The target was a BLUF domain-containing protein from Gemmatimonadaceae, and the starting design was a 77-residue minibinder.

Target sequence: MTYSILVGIMAHAQTKNTARGITGILCYGSGQFLQALEGERDAVNALYHEIAADARHGSCQLMAVEEIAQRAFPEWTMKVVNWEDGDSARRRAMLEADTGLSVFSPQDMAAAHAATFLEHLAEMERELGS

Starting design: SDPAEERIRAIARARRWSPRQQERFLALFRRFRRERGLSGEDDVERFLREIVPLRRLLRARPDDEERGLRRLLGLPQ

In silico complex, binder last:
């Protein structure tokens, strides 16, 4: 996927998510995606329904739904992280500490571990880009 | 004391949020009522529905990276 395509996708998503009050983080690598969506109940549920309606069997799975005291990703109408951009010992150590996995594989994560991992990934991204 | 605020405290405790999170939750509820001029008994249910954030956690294995990203962002293919 080219940089130009990614920029266009992100600009479109930012506009839609700003209008709906959606925030979150998405990490992808090795053909797998892990995402947290946060926002007002009806908006998050509507977006999930759009995502689920467009998914084939077994291609998109809901791991957890929860009311939260405070958004974890309030500054991003969606932060997108390519896990495979650079080989980072820090990223791998964090992944192992949070999930027990040696490779990025959301299919093998417990929901609680995946949530912790995304929150820690967000902290790492704040240090690098903000 | 205020029965609606006691319900807010009970909800936060039942969800096992930290004391700091519980304080923020109550402060958010108070702001919600103040900004809307509310004092009704159904304020708690309205607050939970309209103000309290929901999180959905998803995973996926799409065949194509660009198409997968568009899908998870709710964008046209």
């Amino acid at each position: 996927m080219t940089y130009s395509i990614l920029v266009g996708i992100m600009a479109h998503a930012q506009t839609k998510n700003t209008a709906r009050g959606i925030t979150g983080i998405l990490c992808y690598g090795s053909g797998q995606f892990l995402q947290a969506l946060e926002g007002e109940r009806d908006a998050v549920n509507a977006l999930y329904h759009e995502i689920a309606a467009d998914a084939r069997h077994g291609s998109c799975q809901l791991m957890a739904v929860e009311e939260i005291a405070q958004r974890a990703f309030p500054e991003w109408t969606m932060k997108v992280v390519n896990w495979e951009d650079g080989d980072s010992a820090r990223r791998r150590a964090m992944l192992e500490a949070d999930t027990g996995l040696s490779v990025f594989s959301p299919q093998d994560m417990a929901a609680a571990h995946a949530a912790t991992f995304l929150e820690h990934l967000a902290e790492m991204e704040r240090e690098l880009g903000s | 004391s205020d029965p609606a605020e006691e319900r807010i405290r009970a909800i936060a405790r039942a969800r096992r949020w930290s004391p700091r999170q519980q304080e923020r939750f109550l402060a958010l509820f108070r702001r919600f009522r103040r900004e809307r001029g509310l004092s009704g008994e159904d304020d708690v249910e309205r607050f939970l529905r309209e103000i309290v954030p929901l999180r959905r956690l998803l995973r996926a294995r799409p065949d194509d990276e660009e198409r997968g990203l568009r899908r998870l962002l709710g964008l046209p293919q």

The binder laid an extended strand, residues 54 to 60, across the target, pairing backbone to backbone with target residues between F33 and G39 on one side and around Q61 to E66 on the other. Its fourth helix rested on a largely hydrophobic patch that included target M1, I9, L26 and F33, while its first two helices reached target residues E67 to Q70. All structures and binding outcomes described here were estimated by computation, and none was measured.

The first variant combined E50R, L58Y, A60T and L72I, and was predicted to impair binding. On the binder's strand, L58 had lain against target Y48, I51 and L62. Tyrosine added a hydrogen bond to target Q35 and reached L37 and C60, but left L62. Binder positions 50 and 60 kept their contacts, I72 added packing against target Q35, and binder R61 lost its backbone bond to target S59. No single substitution could be blamed, and none was kept.

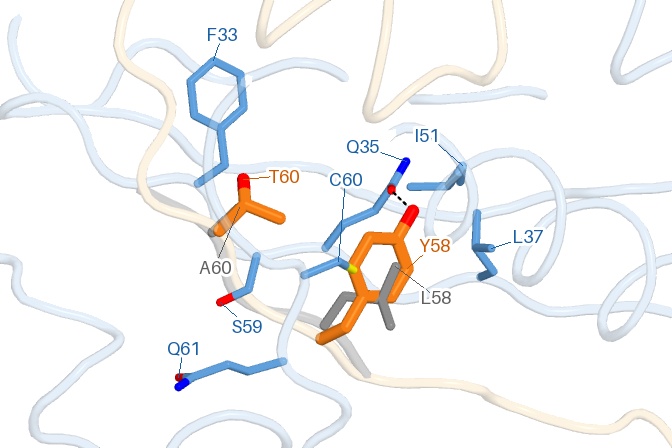
L58Y and A60T near target F33, Q35, L37, I51 and C60, with old side chains in gray, new ones in orange and target residues in blue. Each close-up shows one of several predicted models, with close polar atoms joined by dashes; a bond that most other predictions lack is treated as absent in the text.

L28V, in the second helix, left predicted binding essentially unchanged. Neither side chain made lasting contact with the target, which may explain the indifference, although binder R24 lost its hydrogen bond to target Q70. The parent sequence stayed as it was.

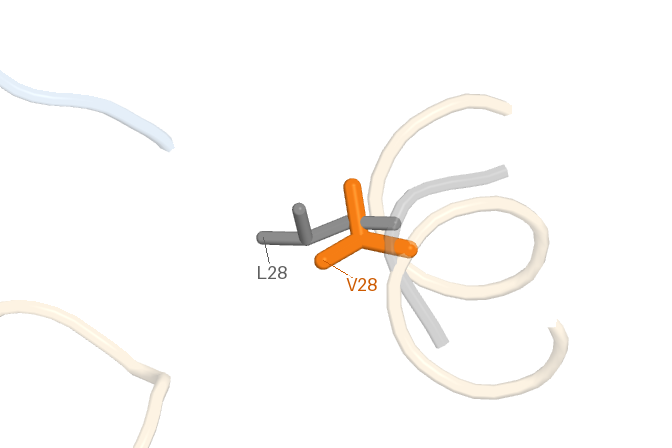
L28V, with no target residue near enough to be drawn.

L72I on its own was computed to be strongly unfavorable. This fourth-helix leucine had rested on target L26 and F33, with its backbone bonded to Q35. The variant could not be placed on the target reliably, so there were no new contacts to explain the loss, and it was dropped.

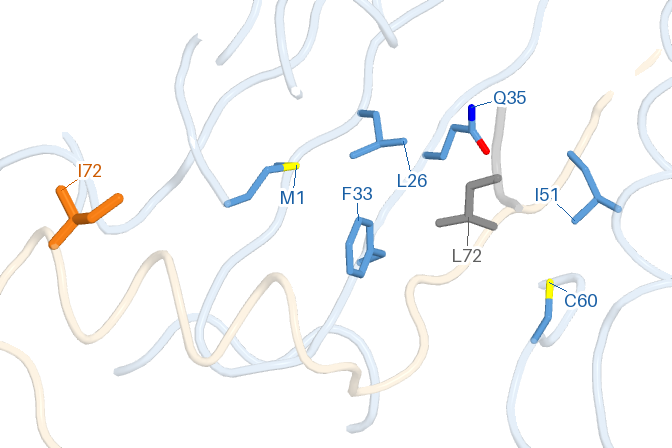
L72I laid onto the parent's pose, near target L26, F33, Q35 and C60.

Together, R15K, L28V, L54M and L72I were predicted to improve binding. In the first helix, K15 preserved the salt bridge to target E67, as suited another positive side chain. At the start of the strand, M54 kept the backbone bond to target G39 and the packing on R41 and V65, but gave up V44 and E67. V28 remained clear of the target, while I72 lost its bond to target Q35 and packed against L26, F33, Q35 and C60. The effect of isoleucine there evidently depended on the surrounding sequence. The credit belonged to the combination, which became the parent sequence.

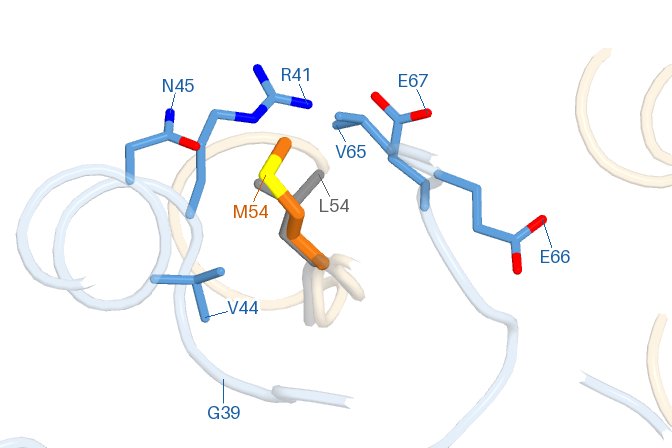
L54M among target G39, R41, V44, V65 and E67.

With L57V, the computed outcome was neutral. Valine preserved the strand's backbone bonds to target M63 and A64 and packed against both, but did not reach A36, A111 or A115 as leucine had. Backbone pairing may have mattered more here than side-chain length. The parent sequence retained leucine.

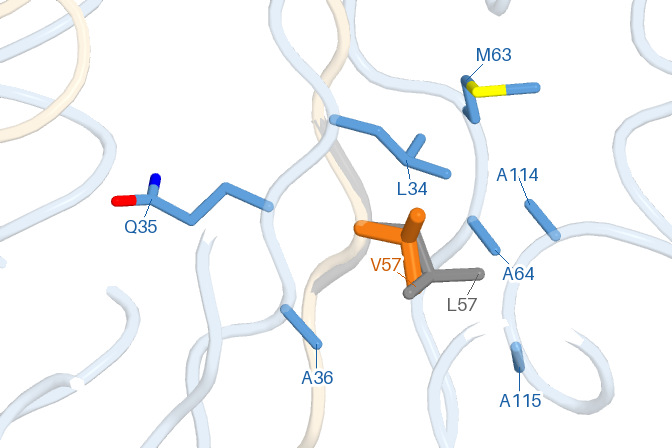
L57V beside target A36, M63, A64 and A115.

The set L58F, R59L, L69M and R71V was predicted to impair binding severely. The binder adopted a different pose, in which positions 58 and 59 had no sustained contact with the target. M69 left the patch around target I9 and F33, and V71 left target D54. They instead formed backbone bonds to target G39 and L37, respectively, previously partners of the binder's strand. Losing R59's hydrogen bonds to target Q61, P106 and Q107 may have contributed, but the substitutions were not separated, and all were discarded.

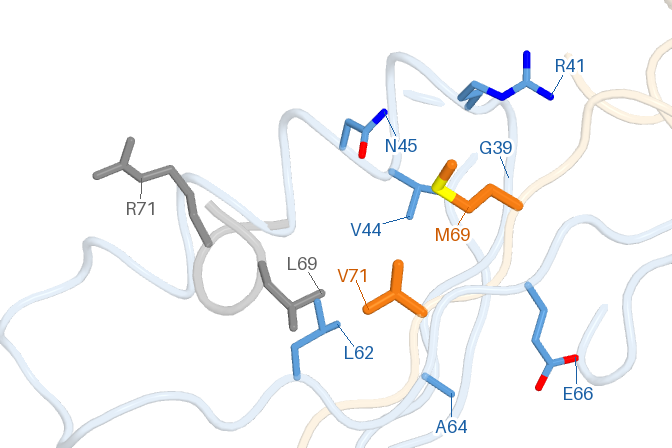
L69M and R71V near target G39, R41, V44 and N45, with the old binder laid onto the new pose.

Another variant, carrying W17Y, P53Y, R59W and L75H, was computed to be highly unfavorable, and no dependable pose emerged. In the parent sequence, W17 and P53 had met the target loop around I68, R59 had bonded to target Q61, P106 and Q107, and L75 had covered target I9, H12 and A13. Tryptophan could hardly reproduce arginine's hydrogen bonding, and histidine was more polar than leucine, but the cause remained unresolved. The variant was set aside.

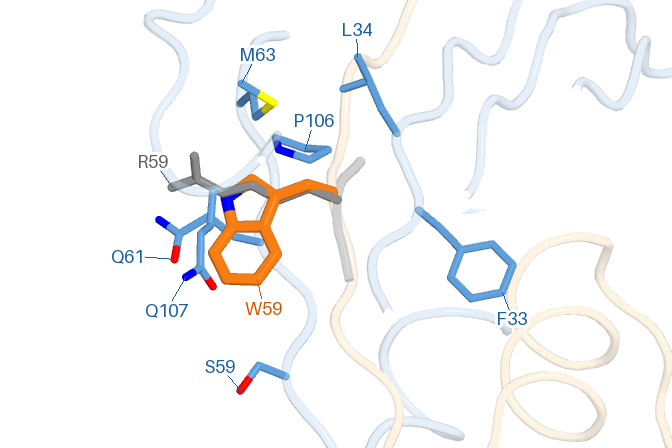
R59W near target Q61, M63, P106 and Q107.

For R56E alone, the prediction was a large loss of binding. This strand arginine had stretched along target V44, Y48, L62 and V65, hydrogen bonding to N45 and pairing its backbone with L37. The variant had no credible pose. Glutamate was probably too short to combine that packing with the polar contact, and it brought negative charge toward a region containing target E38 and E40. Arginine was retained.

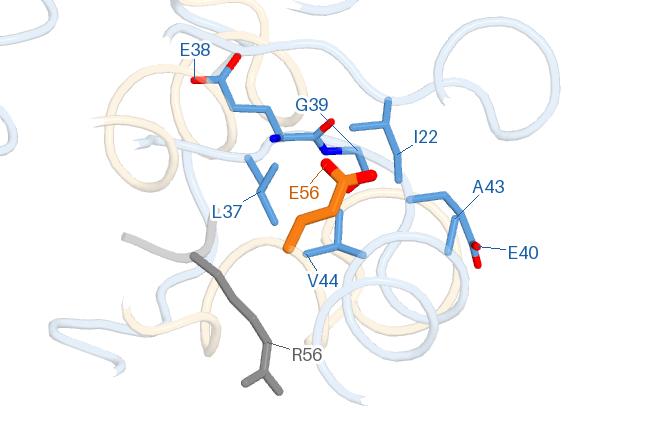
R56E laid onto the parent's pose, near target L37, E38, E40 and V44.

I51G, in the third helix, was computed to be favorable. Isoleucine had made no persistent contact, and glycine only grazed target E40. The gains lay elsewhere on the binder: F25 met target A69, V28 met Q70, and R36 formed a salt bridge with E40, although P53 and M54 lost some packing. Removing the side chain may have let the second helix settle against the target. I51G entered the parent sequence.

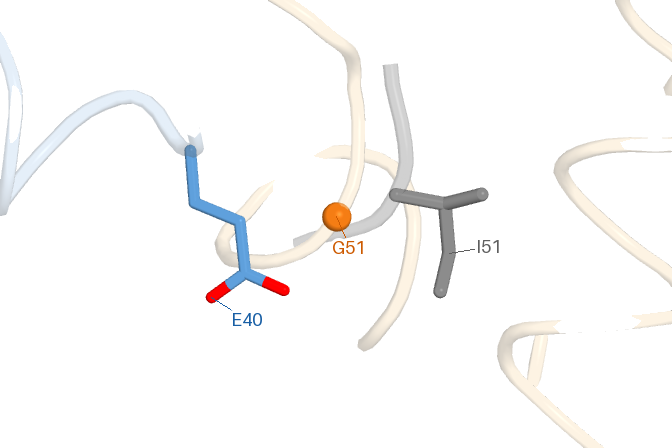
I51G beside target E40.

Next came R24T, which was predicted to impair binding. Both residues packed against target Q70 from the second helix, but binder E66 lost contact with target M1 and binder R71 with target D54. The local contacts did not explain the result, and arginine stayed.

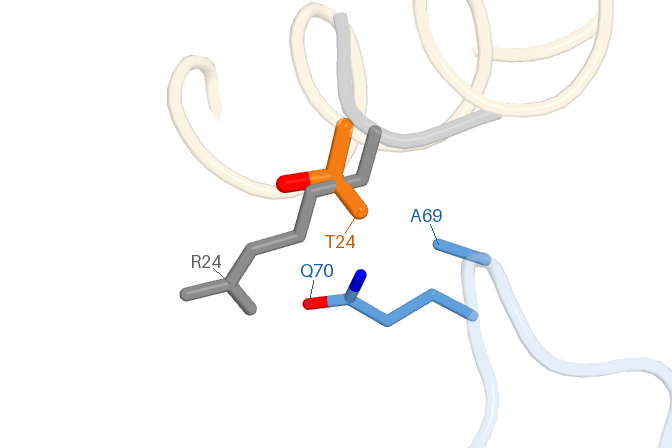
R24T beside target A69 and Q70.

F32W, in the same helix, was predicted to improve binding. Phenylalanine had not engaged the target, and tryptophan just brushed target E40. Meanwhile, the backbone of binder L48 gained a hydrogen bond to target R41, and binder L69 replaced I72 against target L26. The larger ring may have adjusted how the binder's helices packed, since its direct contribution looked small. This substitution was carried forward.

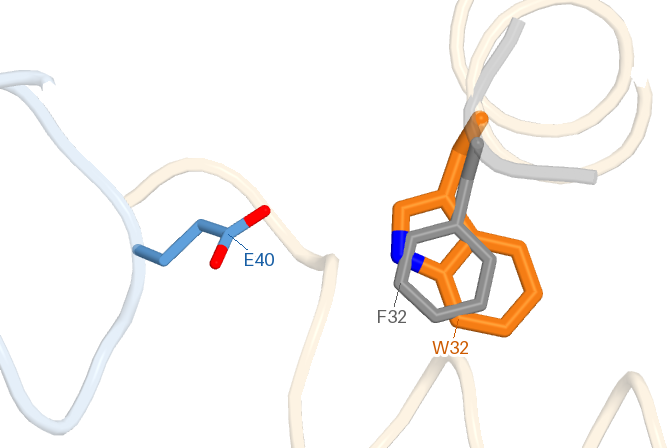
F32W near target E40.

The substitution L48P was computed to be very unfavorable. The backbone bond to target R41 gave way to glancing contacts with R41 and E67, and binder L58 lost its packing on target L37. Proline tends to disrupt helices, so a distortion of the third helix was a plausible cause. Leucine remained.

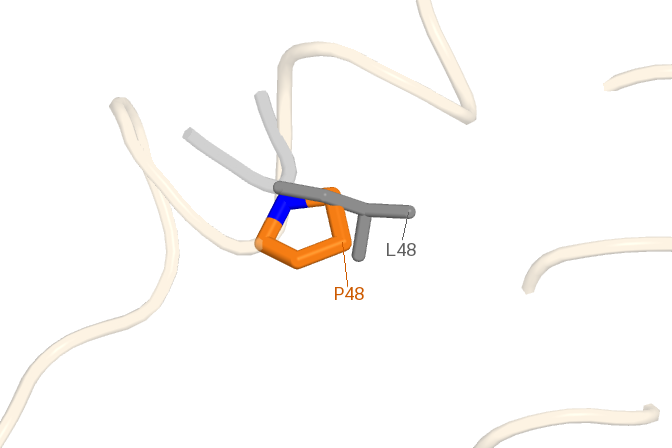
L48P, with no target residue within drawing range.

Combining R24S, R56L, R59A and G74Y was predicted to weaken binding greatly, leaving no trustworthy pose. The substitutions removed the arginine beside target Q70 and both strand arginines that had bonded to target N45 and Q61. They also put a bulky ring at a loop glycine whose backbone had bonded to target K16. Any of these could have mattered, and none was adopted.

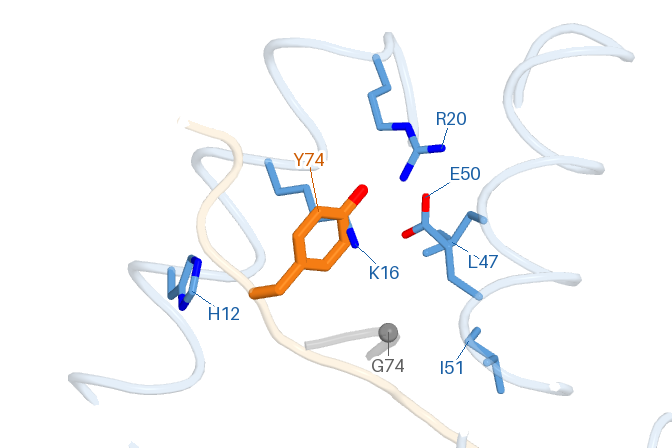
G74Y laid onto the parent's pose, near target H12, K16 and R20.

R56A, R59Q, E65D and R71L together were computed to be deeply unfavorable. Here too the binder could not be positioned with confidence. Both strand arginines had been shortened, as had E65, which had packed on target M1, Y28 and F33, while R71 beside target D54 had lost its charge. The result was consistent with a need for long side chains at binder positions 56 and 59, without isolating either. The parent sequence was unchanged.

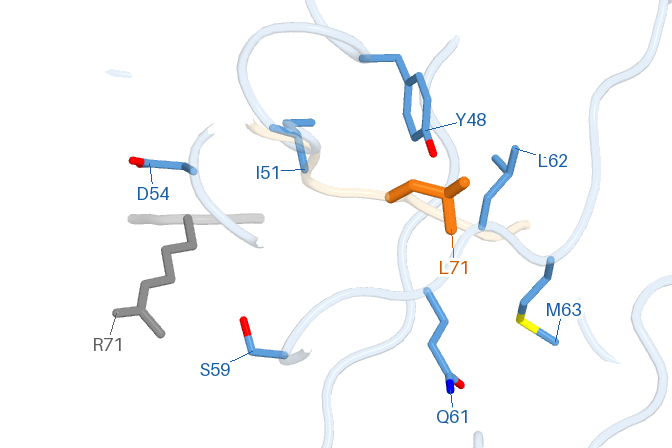
R71L laid onto the parent's pose, near target I51, D54 and S59.

A variant bearing F25L, L48N, L58Q and A60D was predicted to impair binding sharply and yielded no convincing complex. F25 had touched target A69, and L48 had bonded to target R41. On the strand, L58 had nestled among target L37, Y48, I51 and L62, and A60 had sat against target C60. Burying polar or charged groups at those strand sites was a likely cost, though it was not tested separately. The set was rejected.

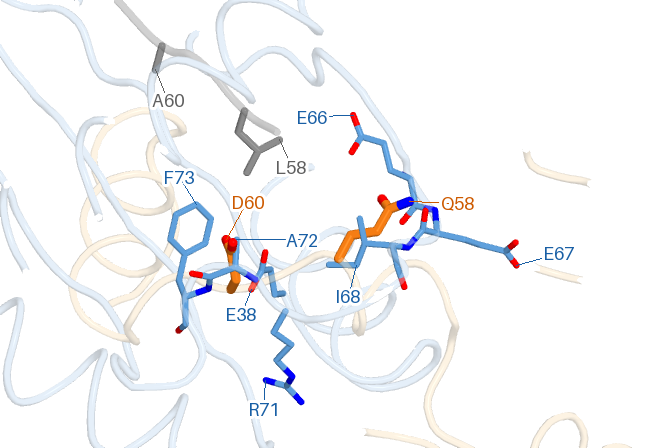
L58Q and A60D laid onto the parent's pose, with target E38, E66, E67 and I68 among the residues drawn.

R49E made no appreciable difference to predicted binding. Either residue at this third-helix position only skimmed target R41, so the charges were probably too loosely associated for the reversal to matter. The parent sequence kept arginine.

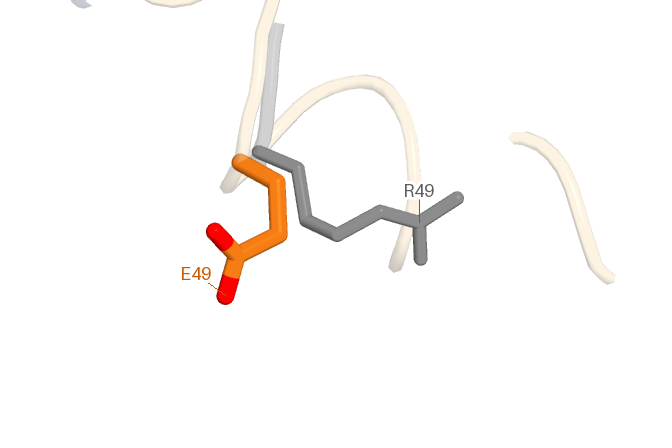
R49E, with no target residue close enough to show.

P53W, in the loop before the strand, was computed to be markedly unfavorable. Tryptophan kept the backbone bond and packing with target I68 and spread onto G39, E40, Q70 and R71. However, binder W17 and Q21 lost target A69, and binder V28 lost target Q70. The bulky ring may have wedged these neighbors away, and proline's rigidity may also have been missed. It was not carried forward.

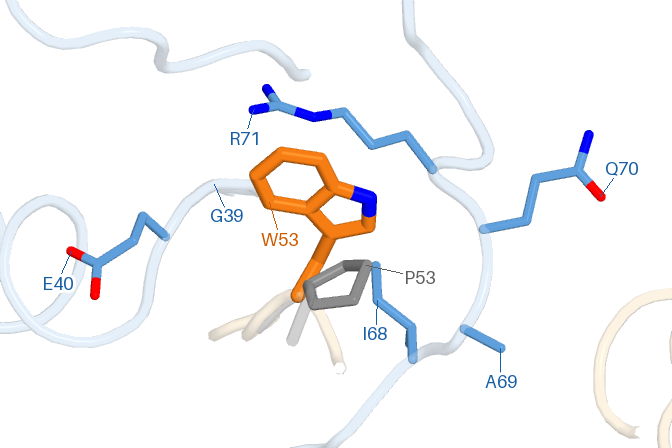
P53W among target G39, E40, I68, Q70 and R71.

With E66L, binding was predicted to be much impaired. This fourth-helix glutamate had packed on target M1 and I5, whereas leucine touched only I5. Nearby, binder A60, R61 and P62 lost their packing on target C60, Q32 and F33, respectively. The change seemed to unsettle the end of the strand despite offering a more hydrophobic side chain, and glutamate was kept.

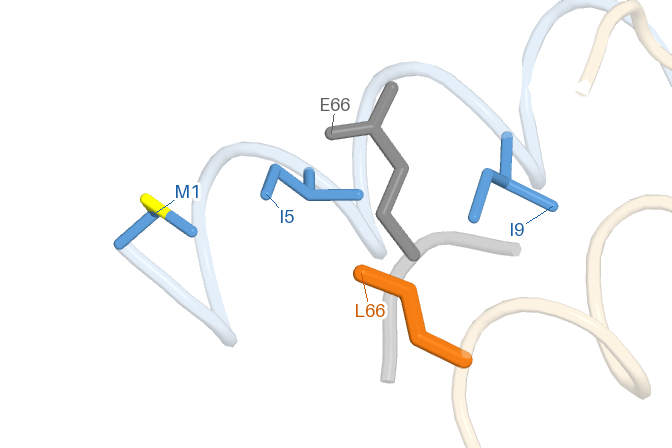
E66L beside target M1, I5 and I9.

The best design overall was the variant that added F32W. It carried R15K, L28V, F32W, I51G, L54M and L72I, had a confidently modelled interface, and was predicted to bind far better than the starting design.

Final design: SDPAEERIRAIARAKRWSPRQQERFLAVFRRWRRERGLSGEDDVERFLREGVPMRRLLRARPDDEERGLRRILGLPQ

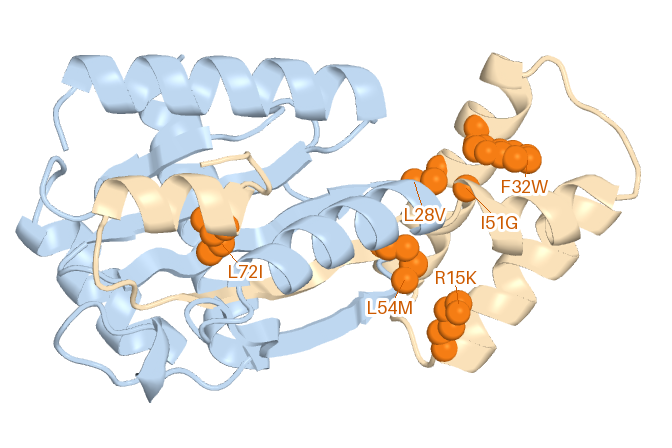
The final complex, with the target in pale blue, the binder in pale orange and side chains that differed from the start as orange spheres.

Overall, the predictions favored an intact binder strand at positions 54 to 60, paired with the target's backbone. It carried R55 against acidic target E38, E66 and E119, R56 along target V44 and N45, L58 in the hydrophobic pocket by target Y48, and R59 toward target Q61, P106 and Q107. Of these, only R56 was tested alone. Hydrophobic binder residues 69, 72, 73 and 75 covered the target surface around I9, A13, L26 and F33, with binder E66 preferred over leucine at its edge. On the other flank, the favored binder had a positive residue at 15 facing target E67, arginine at 24 and compact proline at 53, supported by glycine at 51 and tryptophan at 32, whose benefits appeared indirect. The predictions argued against negative charge at binder position 56, proline at 48, bulk at 53 and combinations that replaced the strand's arginines or made its hydrophobic sites polar.